# Fitting a helical minibinder to a sucrose-phosphatase C-terminal domain-containing protein

The chemical problem at this site is that oily and charged groups sit side by side. The target, a sucrose-phosphatase C-terminal domain-containing protein from Caldilineaceae, presents tryptophan and leucine side chains among aspartates, threonines and arginines. A binder has to cover nonpolar surface without stranding polar groups away from water or a bonding partner.

Target sequence: MDTHPAIREVIELHDFFQAWLTAALPNDEITFARFAETTDPDFTLITPDGTVLDHAAVSGWIRSAHGSRLGSRLWTTDHAVRYADAGCVLVTYHEWQTRDGVTTCRISSALFAAGDAAPNGLLWRHVHETWIATG

Starting minibinder, 67 residues: GLTPAQRREYVRQADEAMPQLRAAHRALKRVIREQGSPNTPDARRLQRRIRGIERVLFPLLDAKGYL

All structures here are computer models, and the binding effects are predicted from them rather than measured. Each step makes its replacements in the parent sequence, meaning the best design so far.

## 1. M18H and H25Y

Met18 and His25 lie in the binder's first helix. The starting design has no reliably modelled position on the target, so neither has known contacts. Were the binder to take on M18H and H25Y, the predicted result would be a loss of binding. Its placement stays uncertain, leaving no contacts to explain the loss.

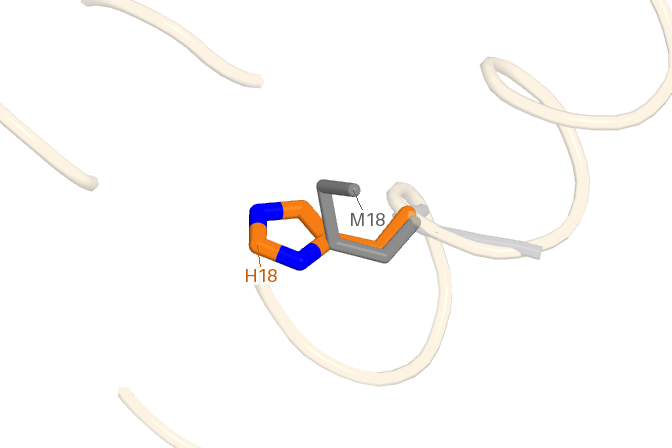
M18H, with the old binder laid onto the new pose, the old side chain gray and the new one orange; target residues, blue in these close-ups, are too distant to draw here. Dashes in these pictures mark polar contacts in a single prediction; the text counts only contacts that most of the models share.

## 2. D62M and L67R

D62M removes a negative charge from the second helix, and L67R puts a positive side chain at the binder's tip. Neither original residue has an assignable partner. For this pair, predicted binding worsens. No dependable arrangement emerges, and the two effects cannot be separated.

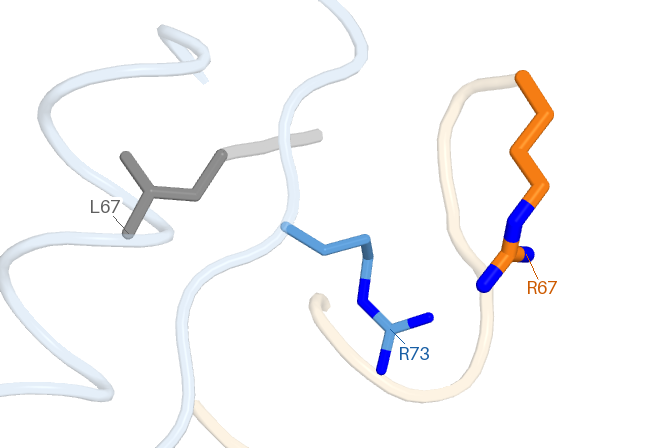
L67R beside target Arg73, with the old binder laid onto the new pose.

## 3. M18I

M18I swaps the flexible Met18, whose contacts are undefined, for a stiffer, branched side chain. The replacement is expected to make the binder hold the target less well. Docking remains unresolved, but since both residues are nonpolar, hydrophobicity alone seems insufficient here.

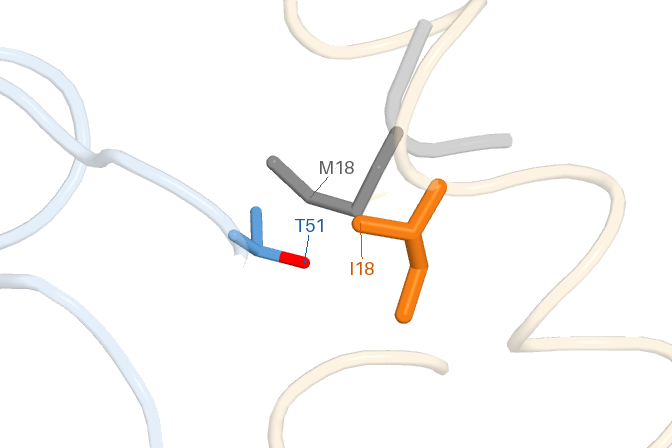
M18I near target Thr51, with the old binder superimposed on the new pose.

## 4. A14Y and K64T

A14Y adds a large ring to the first helix, while K64T shortens and neutralizes a side chain in the second. What Ala14 and Lys64 touch is unknown. Against the target, the pair makes for a worse predicted binder. The complex is still too uncertain to say why.

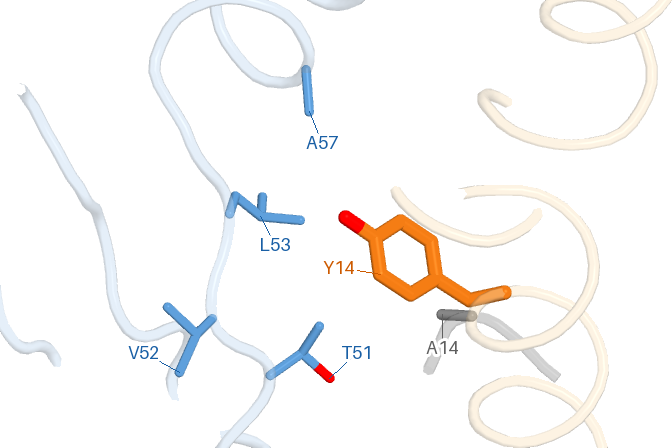
A14Y with target Thr51, Val52, Leu53 and Ala57.

## 5. L67N

L67N turns the terminal Leu67, still without defined neighbours, into a polar residue of similar size. Predicted affinity for the target falls. There is no trustworthy interface to inspect, though the result may reflect a need for nonpolar character at the tip.

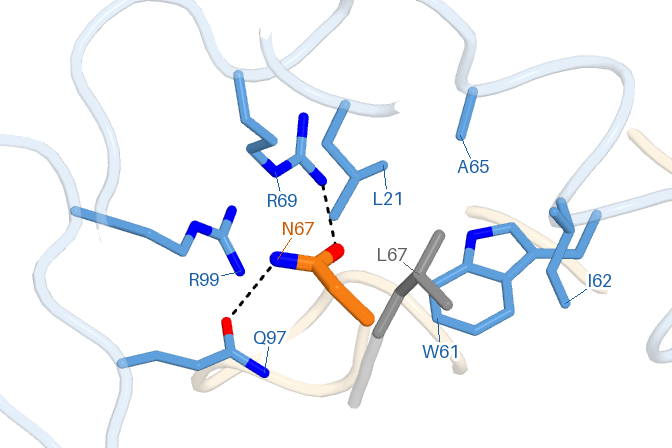
L67N among target Leu21, Trp61, Ile62, Ala65, Arg69, Gln97 and Arg99.

## 6. R7L and L61Y

R7L removes a charge early in the first helix, and L61Y enlarges a nonpolar residue in the second. Contacts cannot be assigned to either original. With both replacements, the binder would be expected to lose affinity. It again fails to settle into a clear position, so the cause is open.

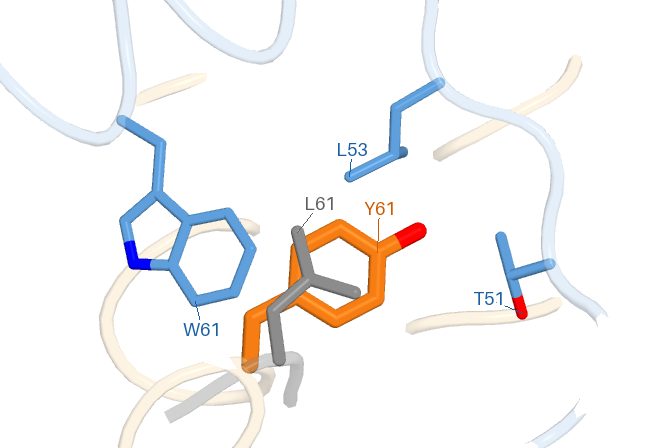
L61Y with target Thr51, Leu53 and Trp61.

## 7. G65W and L67F

G65W and L67F put aromatic rings in the binder's tail, whose partners are undetermined in the parent sequence. The computed consequence is weaker binding. Extra nonpolar bulk brings no convincing docking, and the starting design remains the parent sequence.

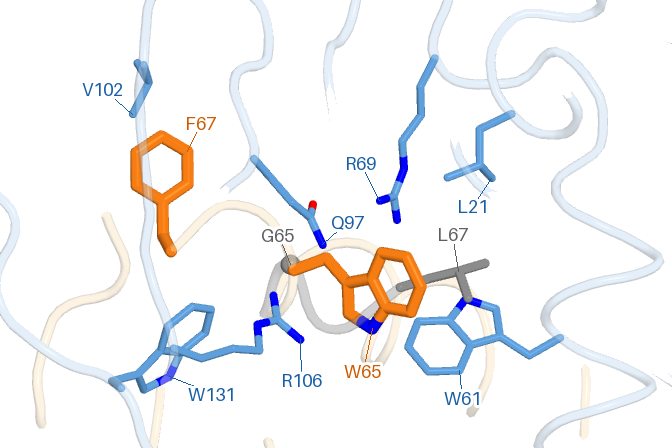
G65W and L67F with target Leu21, Trp61, Arg69, Gln97, Val102, Arg106 and Trp131, the old binder laid onto the new pose.

## 8. V11T

V11T exchanges a methyl group for a hydroxyl in the first helix, where Val11 has no established contacts. This is predicted to make the design bind the target better.

The complex now takes a well-defined arrangement, with binder Thr11 resting against target Asp49. Threonine keeps valine's compact, beta-branched shape, and its polarity plausibly makes it a better neighbour for a carboxylate. That is an inference, since no hydrogen bond from Thr11 is seen. V11T is carried forward.

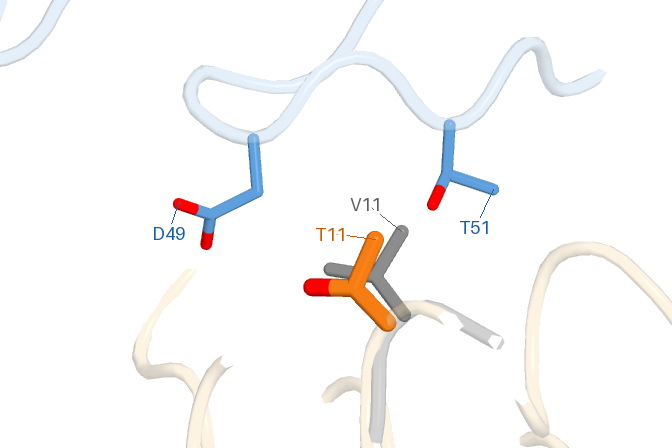
V11T beside target Asp49 and Thr51.

## 9. D15N and H25R

Both replacements fall in the first helix, where Asp15 hydrogen-bonds to target Thr51 and His25 lies against target Ala56. Together, D15N and H25R make for a better binder in the prediction.

Asn15 keeps the hydrogen bond and also fits snugly against Thr51, while Arg25 keeps the Ala56 contact. Elsewhere, binder Tyr66 loses a hydrogen bond to the backbone of target Asp49. The gain may come from the closer fit, or from a more positive helix facing a stretch that carries target Asp49 and Asp54. Neither replacement can be credited alone, and both join the parent sequence.

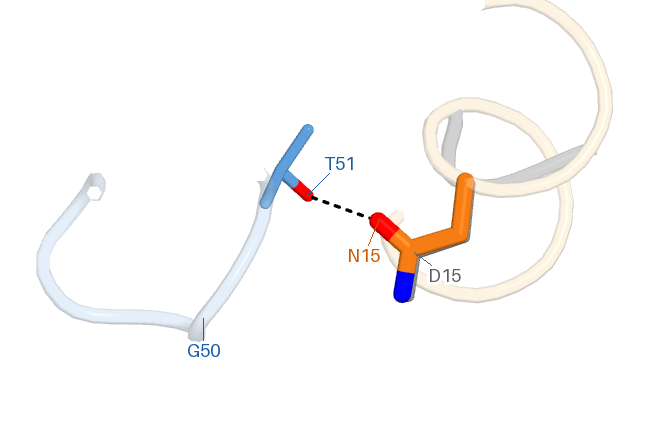
D15N with target Gly50 and Thr51.

## 10. Q47R

Q47R adds a positive charge to the second helix, where Gln47 makes no lasting contact with the target. Predicted affinity stays about the same. Arg47 finds no steady partner either, suggesting that charge added away from the interface does little. The parent sequence keeps Gln47.

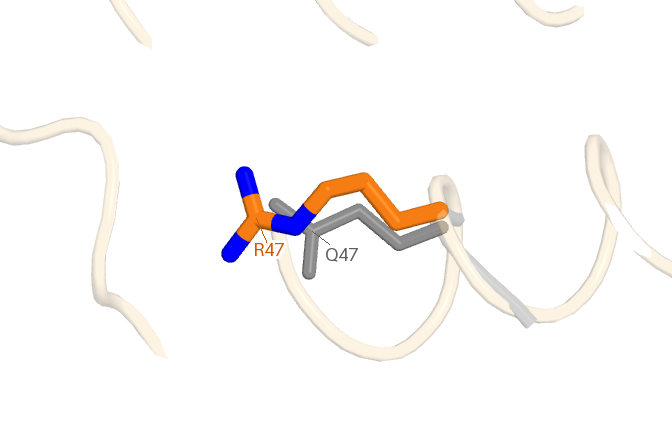
Q47R, with no target residue near enough to draw.

## 11. T11N

Binder Thr11 sits against target Asp49, and T11N substitutes another small polar residue. Were the binder to adopt it, the predicted result would be a large loss of binding.

The well-defined docking disappears, so polarity alone does not appear to satisfy this position. Asparagine lacks threonine's methyl group and beta branch, and it may simply be a poor fit beside Asp49. Thr11 stays.

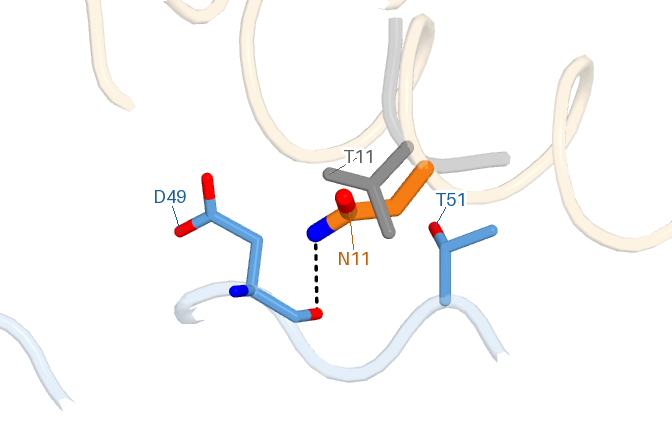
T11N with target Asp49 and Thr51.

## 12. P38T and K64L

Pro38, in the loop between the binder's helices, has no steady target contact. Lys64, late in the second helix, lies against target Asp49 and forms a salt bridge with it. When P38T and K64L are made together, predicted binding improves.

Thr38 remains out of steady contact, and Leu64 only grazes target Asp49 and Trp131, so the contacts do not explain the gain. The salt bridge may have been worth little once the cost of shedding water was paid, or the loop change may help the helices settle. Both replacements are carried forward.

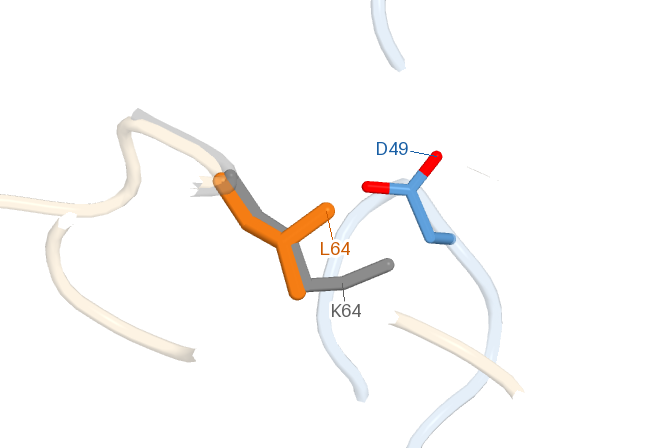
K64L beside target Asp49.

## 13. R22P

R22P replaces Arg22, a first-helix residue that just brushes target Val52 and Asp54. The replacement is predicted to make the design bind worse.

Pro22 retains only a faint contact with Asp54, which binder Met18 now leans against. Proline has no backbone amide hydrogen to donate within a helix, so the likely cost is strain in the helix that presents Thr11, Asn15 and Met18. Arg22 is retained.

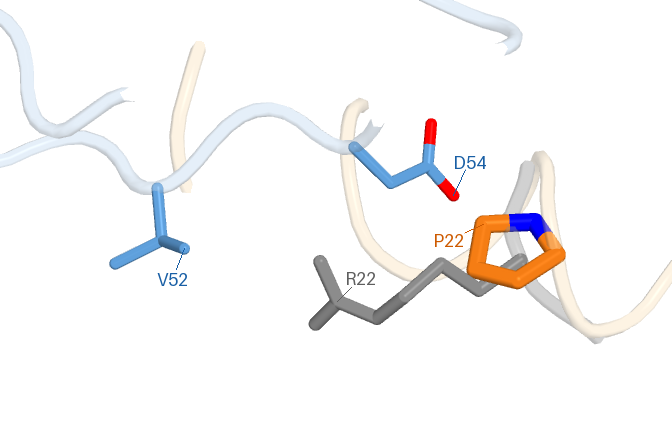
R22P with target Val52 and Asp54.

## 14. T11H and A63Q

Binder Thr11 contacts target Asp49, while Ala63 in the second helix scarcely reaches target Arg99. Against the target, T11H with A63Q makes for a far worse predicted binder.

His11 stays against Asp49 and adds hydrogen bonds to its backbone and to target Thr51, whereas Gln63 has no stable partner. However, binder Arg7 no longer lies against target Asp49 and Trp131, and binder Asp62 loses its hydrogen bond to target Trp61. The larger ring may win local bonds by shifting the rest of the interface, although A63Q could share the blame. Neither is kept.

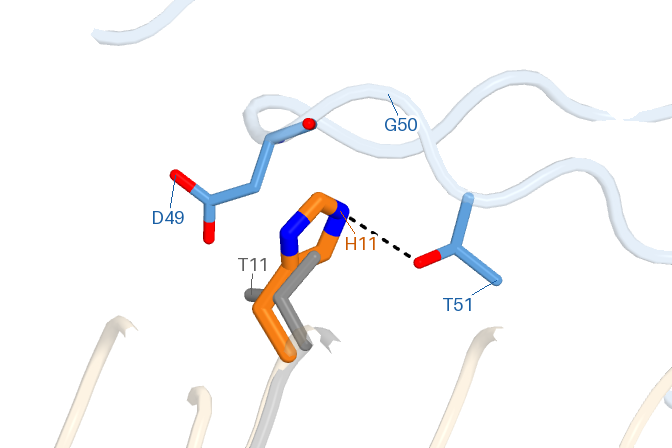
T11H with target Asp49, Gly50 and Thr51.

## 15. D62S and G65S

Binder Asp62 hydrogen-bonds to target Trp61, lies against target Arg69 in a salt bridge, and has a backbone hydrogen bond to target Arg99. In the tail, Gly65 bonds through its backbone to target Arg106. With D62S and G65S, computed affinity drops.

Ser62 keeps the Trp61 bond and makes a backbone hydrogen bond to Arg69, but the salt bridge is gone. Ser65 keeps the Arg106 bond and adds one to Arg99. Neutral hydrogen bonds may not repay the lost charge pairing, and the tail may also miss glycine's backbone freedom. The parent sequence is unchanged.

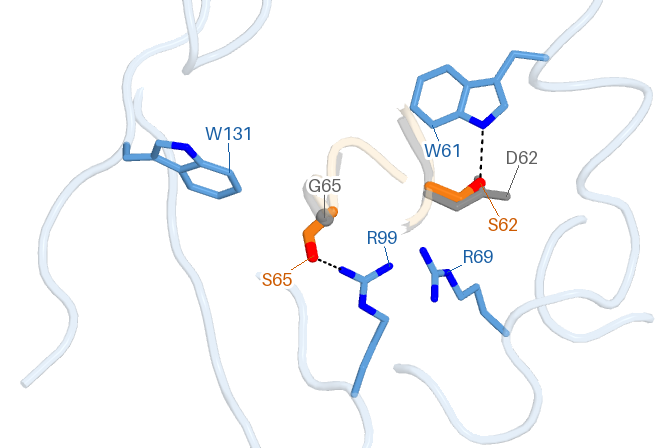
D62S and G65S with target Trp61, Arg69, Arg99 and Trp131.

## 16. R22Y and L67W

Binder Arg22 skims target Val52 and Asp54. Binder Leu67 nestles among target Leu21, Trp61 and Ile62, with a backbone hydrogen bond to target Arg99. Taking on R22Y and L67W would bring a large predicted loss of binding.

Tyr22 lies against Asp54 and hydrogen-bonds to the target backbone at Val52 and Asp54. Trp67 keeps Trp61, Ile62 and Arg99 as partners, trades Leu21 for target Phe17 and Val58, and adds a backbone bond to target Arg69. Binder Tyr66 gains a backbone bond to target Gln97, but binder Met18 comes away from target Ala57.

These contacts do not readily explain so large a loss. Perhaps accommodating the rings distorts the overall fit. Both replacements are dropped.

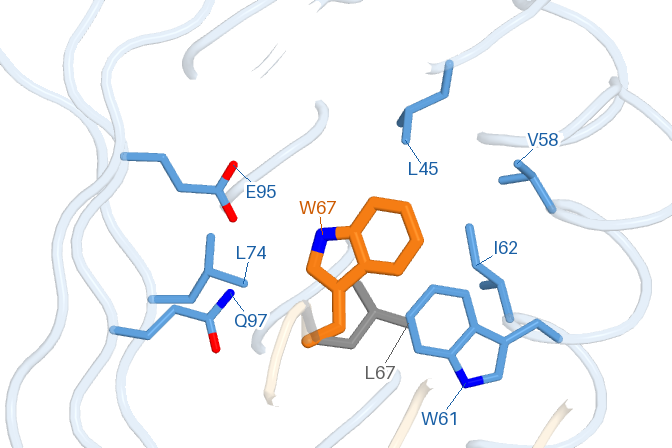
L67W among target Leu45, Val58, Trp61, Ile62, Leu74, Glu95 and Gln97.

## 17. T11V and N15H

T11V restores valine where Thr11 meets target Asp49, and N15H replaces the asparagine that touches and hydrogen-bonds to target Thr51. The modelled consequence of this pair is that binding worsens.

Val11 still contacts Asp49, so the hydroxyl is not essential for docking in this background. His15 loses the hydrogen bond and hardly reaches Thr51. Binder Asp62 gains a salt bridge to target Arg99, but binder Arg7 loses its close fit with target Asp49 and Trp131, as does binder Phe58 with target Ser64. Step 8 suggests that valine contributes to the decline, and the missing Thr51 bond may add to it. Thr11 and Asn15 stay.

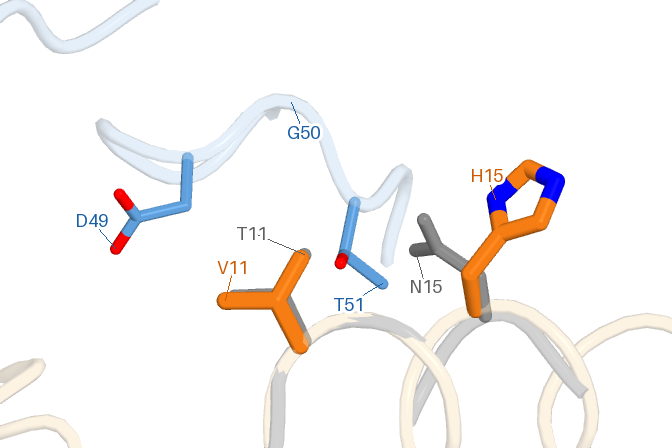
T11V and N15H with target Asp49, Gly50 and Thr51.

## 18. A14Y and D62Y

Binder Ala14 lightly touches target Thr51, while Asp62 engages target Trp61, Arg69 and Arg99. A14Y and D62Y together are predicted to make the design bind far worse.

The binder no longer has a reliable placement. Tyr14 may crowd the target strand, and Tyr62 cannot reproduce the salt bridge. Both readings fit the earlier losses involving these positions, but neither position is ever changed alone. The pair is discarded.

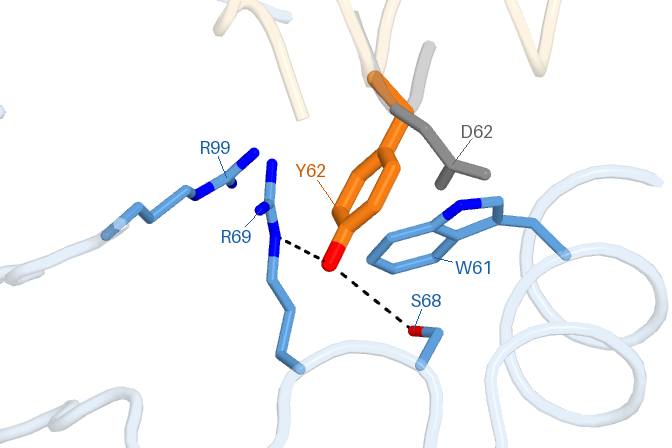
D62Y with target Trp61, Ser68, Arg69 and Arg99.

## The resulting design

The best design is the one from step 12, carrying V11T, D15N, H25R, P38T and K64L. It is predicted to bind far better than the start, with a confidently modelled interface.

Final sequence: GLTPAQRREYTRQANEAMPQLRAARRALKRVIREQGSTNTPDARRLQRRIRGIERVLFPLLDALGYL

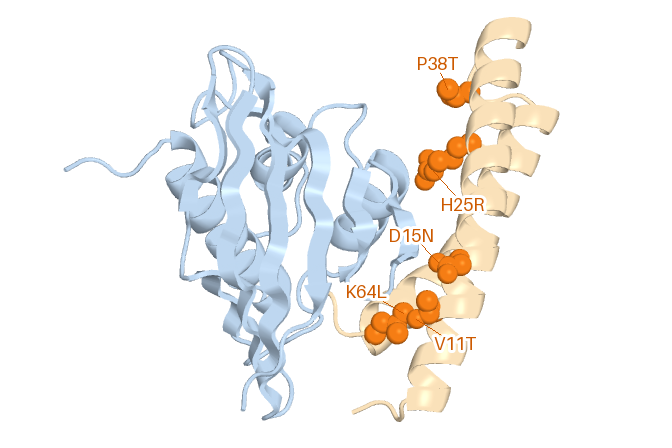
The whole final complex, with the target pale blue, the binder pale orange and the side chains that differ from the start shown as orange spheres.

## What this target wants from a binder

Along the first helix, the predictions favor compact, neutral polar residues facing target Asp49 and Thr51. The clearest case is binder Thr11, which beats both valine and asparagine in single replacements. Binder Asn15 supplies a hydrogen bond to Thr51, and Arg7 pairs with Asp49 while lying against target Trp131. Farther along, the flexible Met18 covers target Leu53 and Ala57, and Arg25 rests on target Ala56.

In the second helix and tail, the favored design surrounds target Trp61 with the nonpolar surfaces of binder Phe58, Leu61, Tyr66 and Leu67. Tyr66 also hydrogen-bonds to target Thr47 and Asp49 and touches target Pro48 and Trp131, a mixed setting that suits a ring bearing a hydroxyl. Binder Asp62 offers a carboxylate to target Arg69, and the tail's backbone, from Gly65 to Leu67, bonds to target Arg106 and Arg99. These preferences rest mostly on modelled contacts and paired replacements, so they are less certain.

The predictions disfavor proline at binder position 22, a polar residue at 67, and combinations that remove Asp62 or put larger rings at 11, 14, 15, 22 or 67. New hydrogen bonds can accompany a large predicted loss when existing contacts slip, so the favored side chains are those that suit their own patch while leaving both helices seated.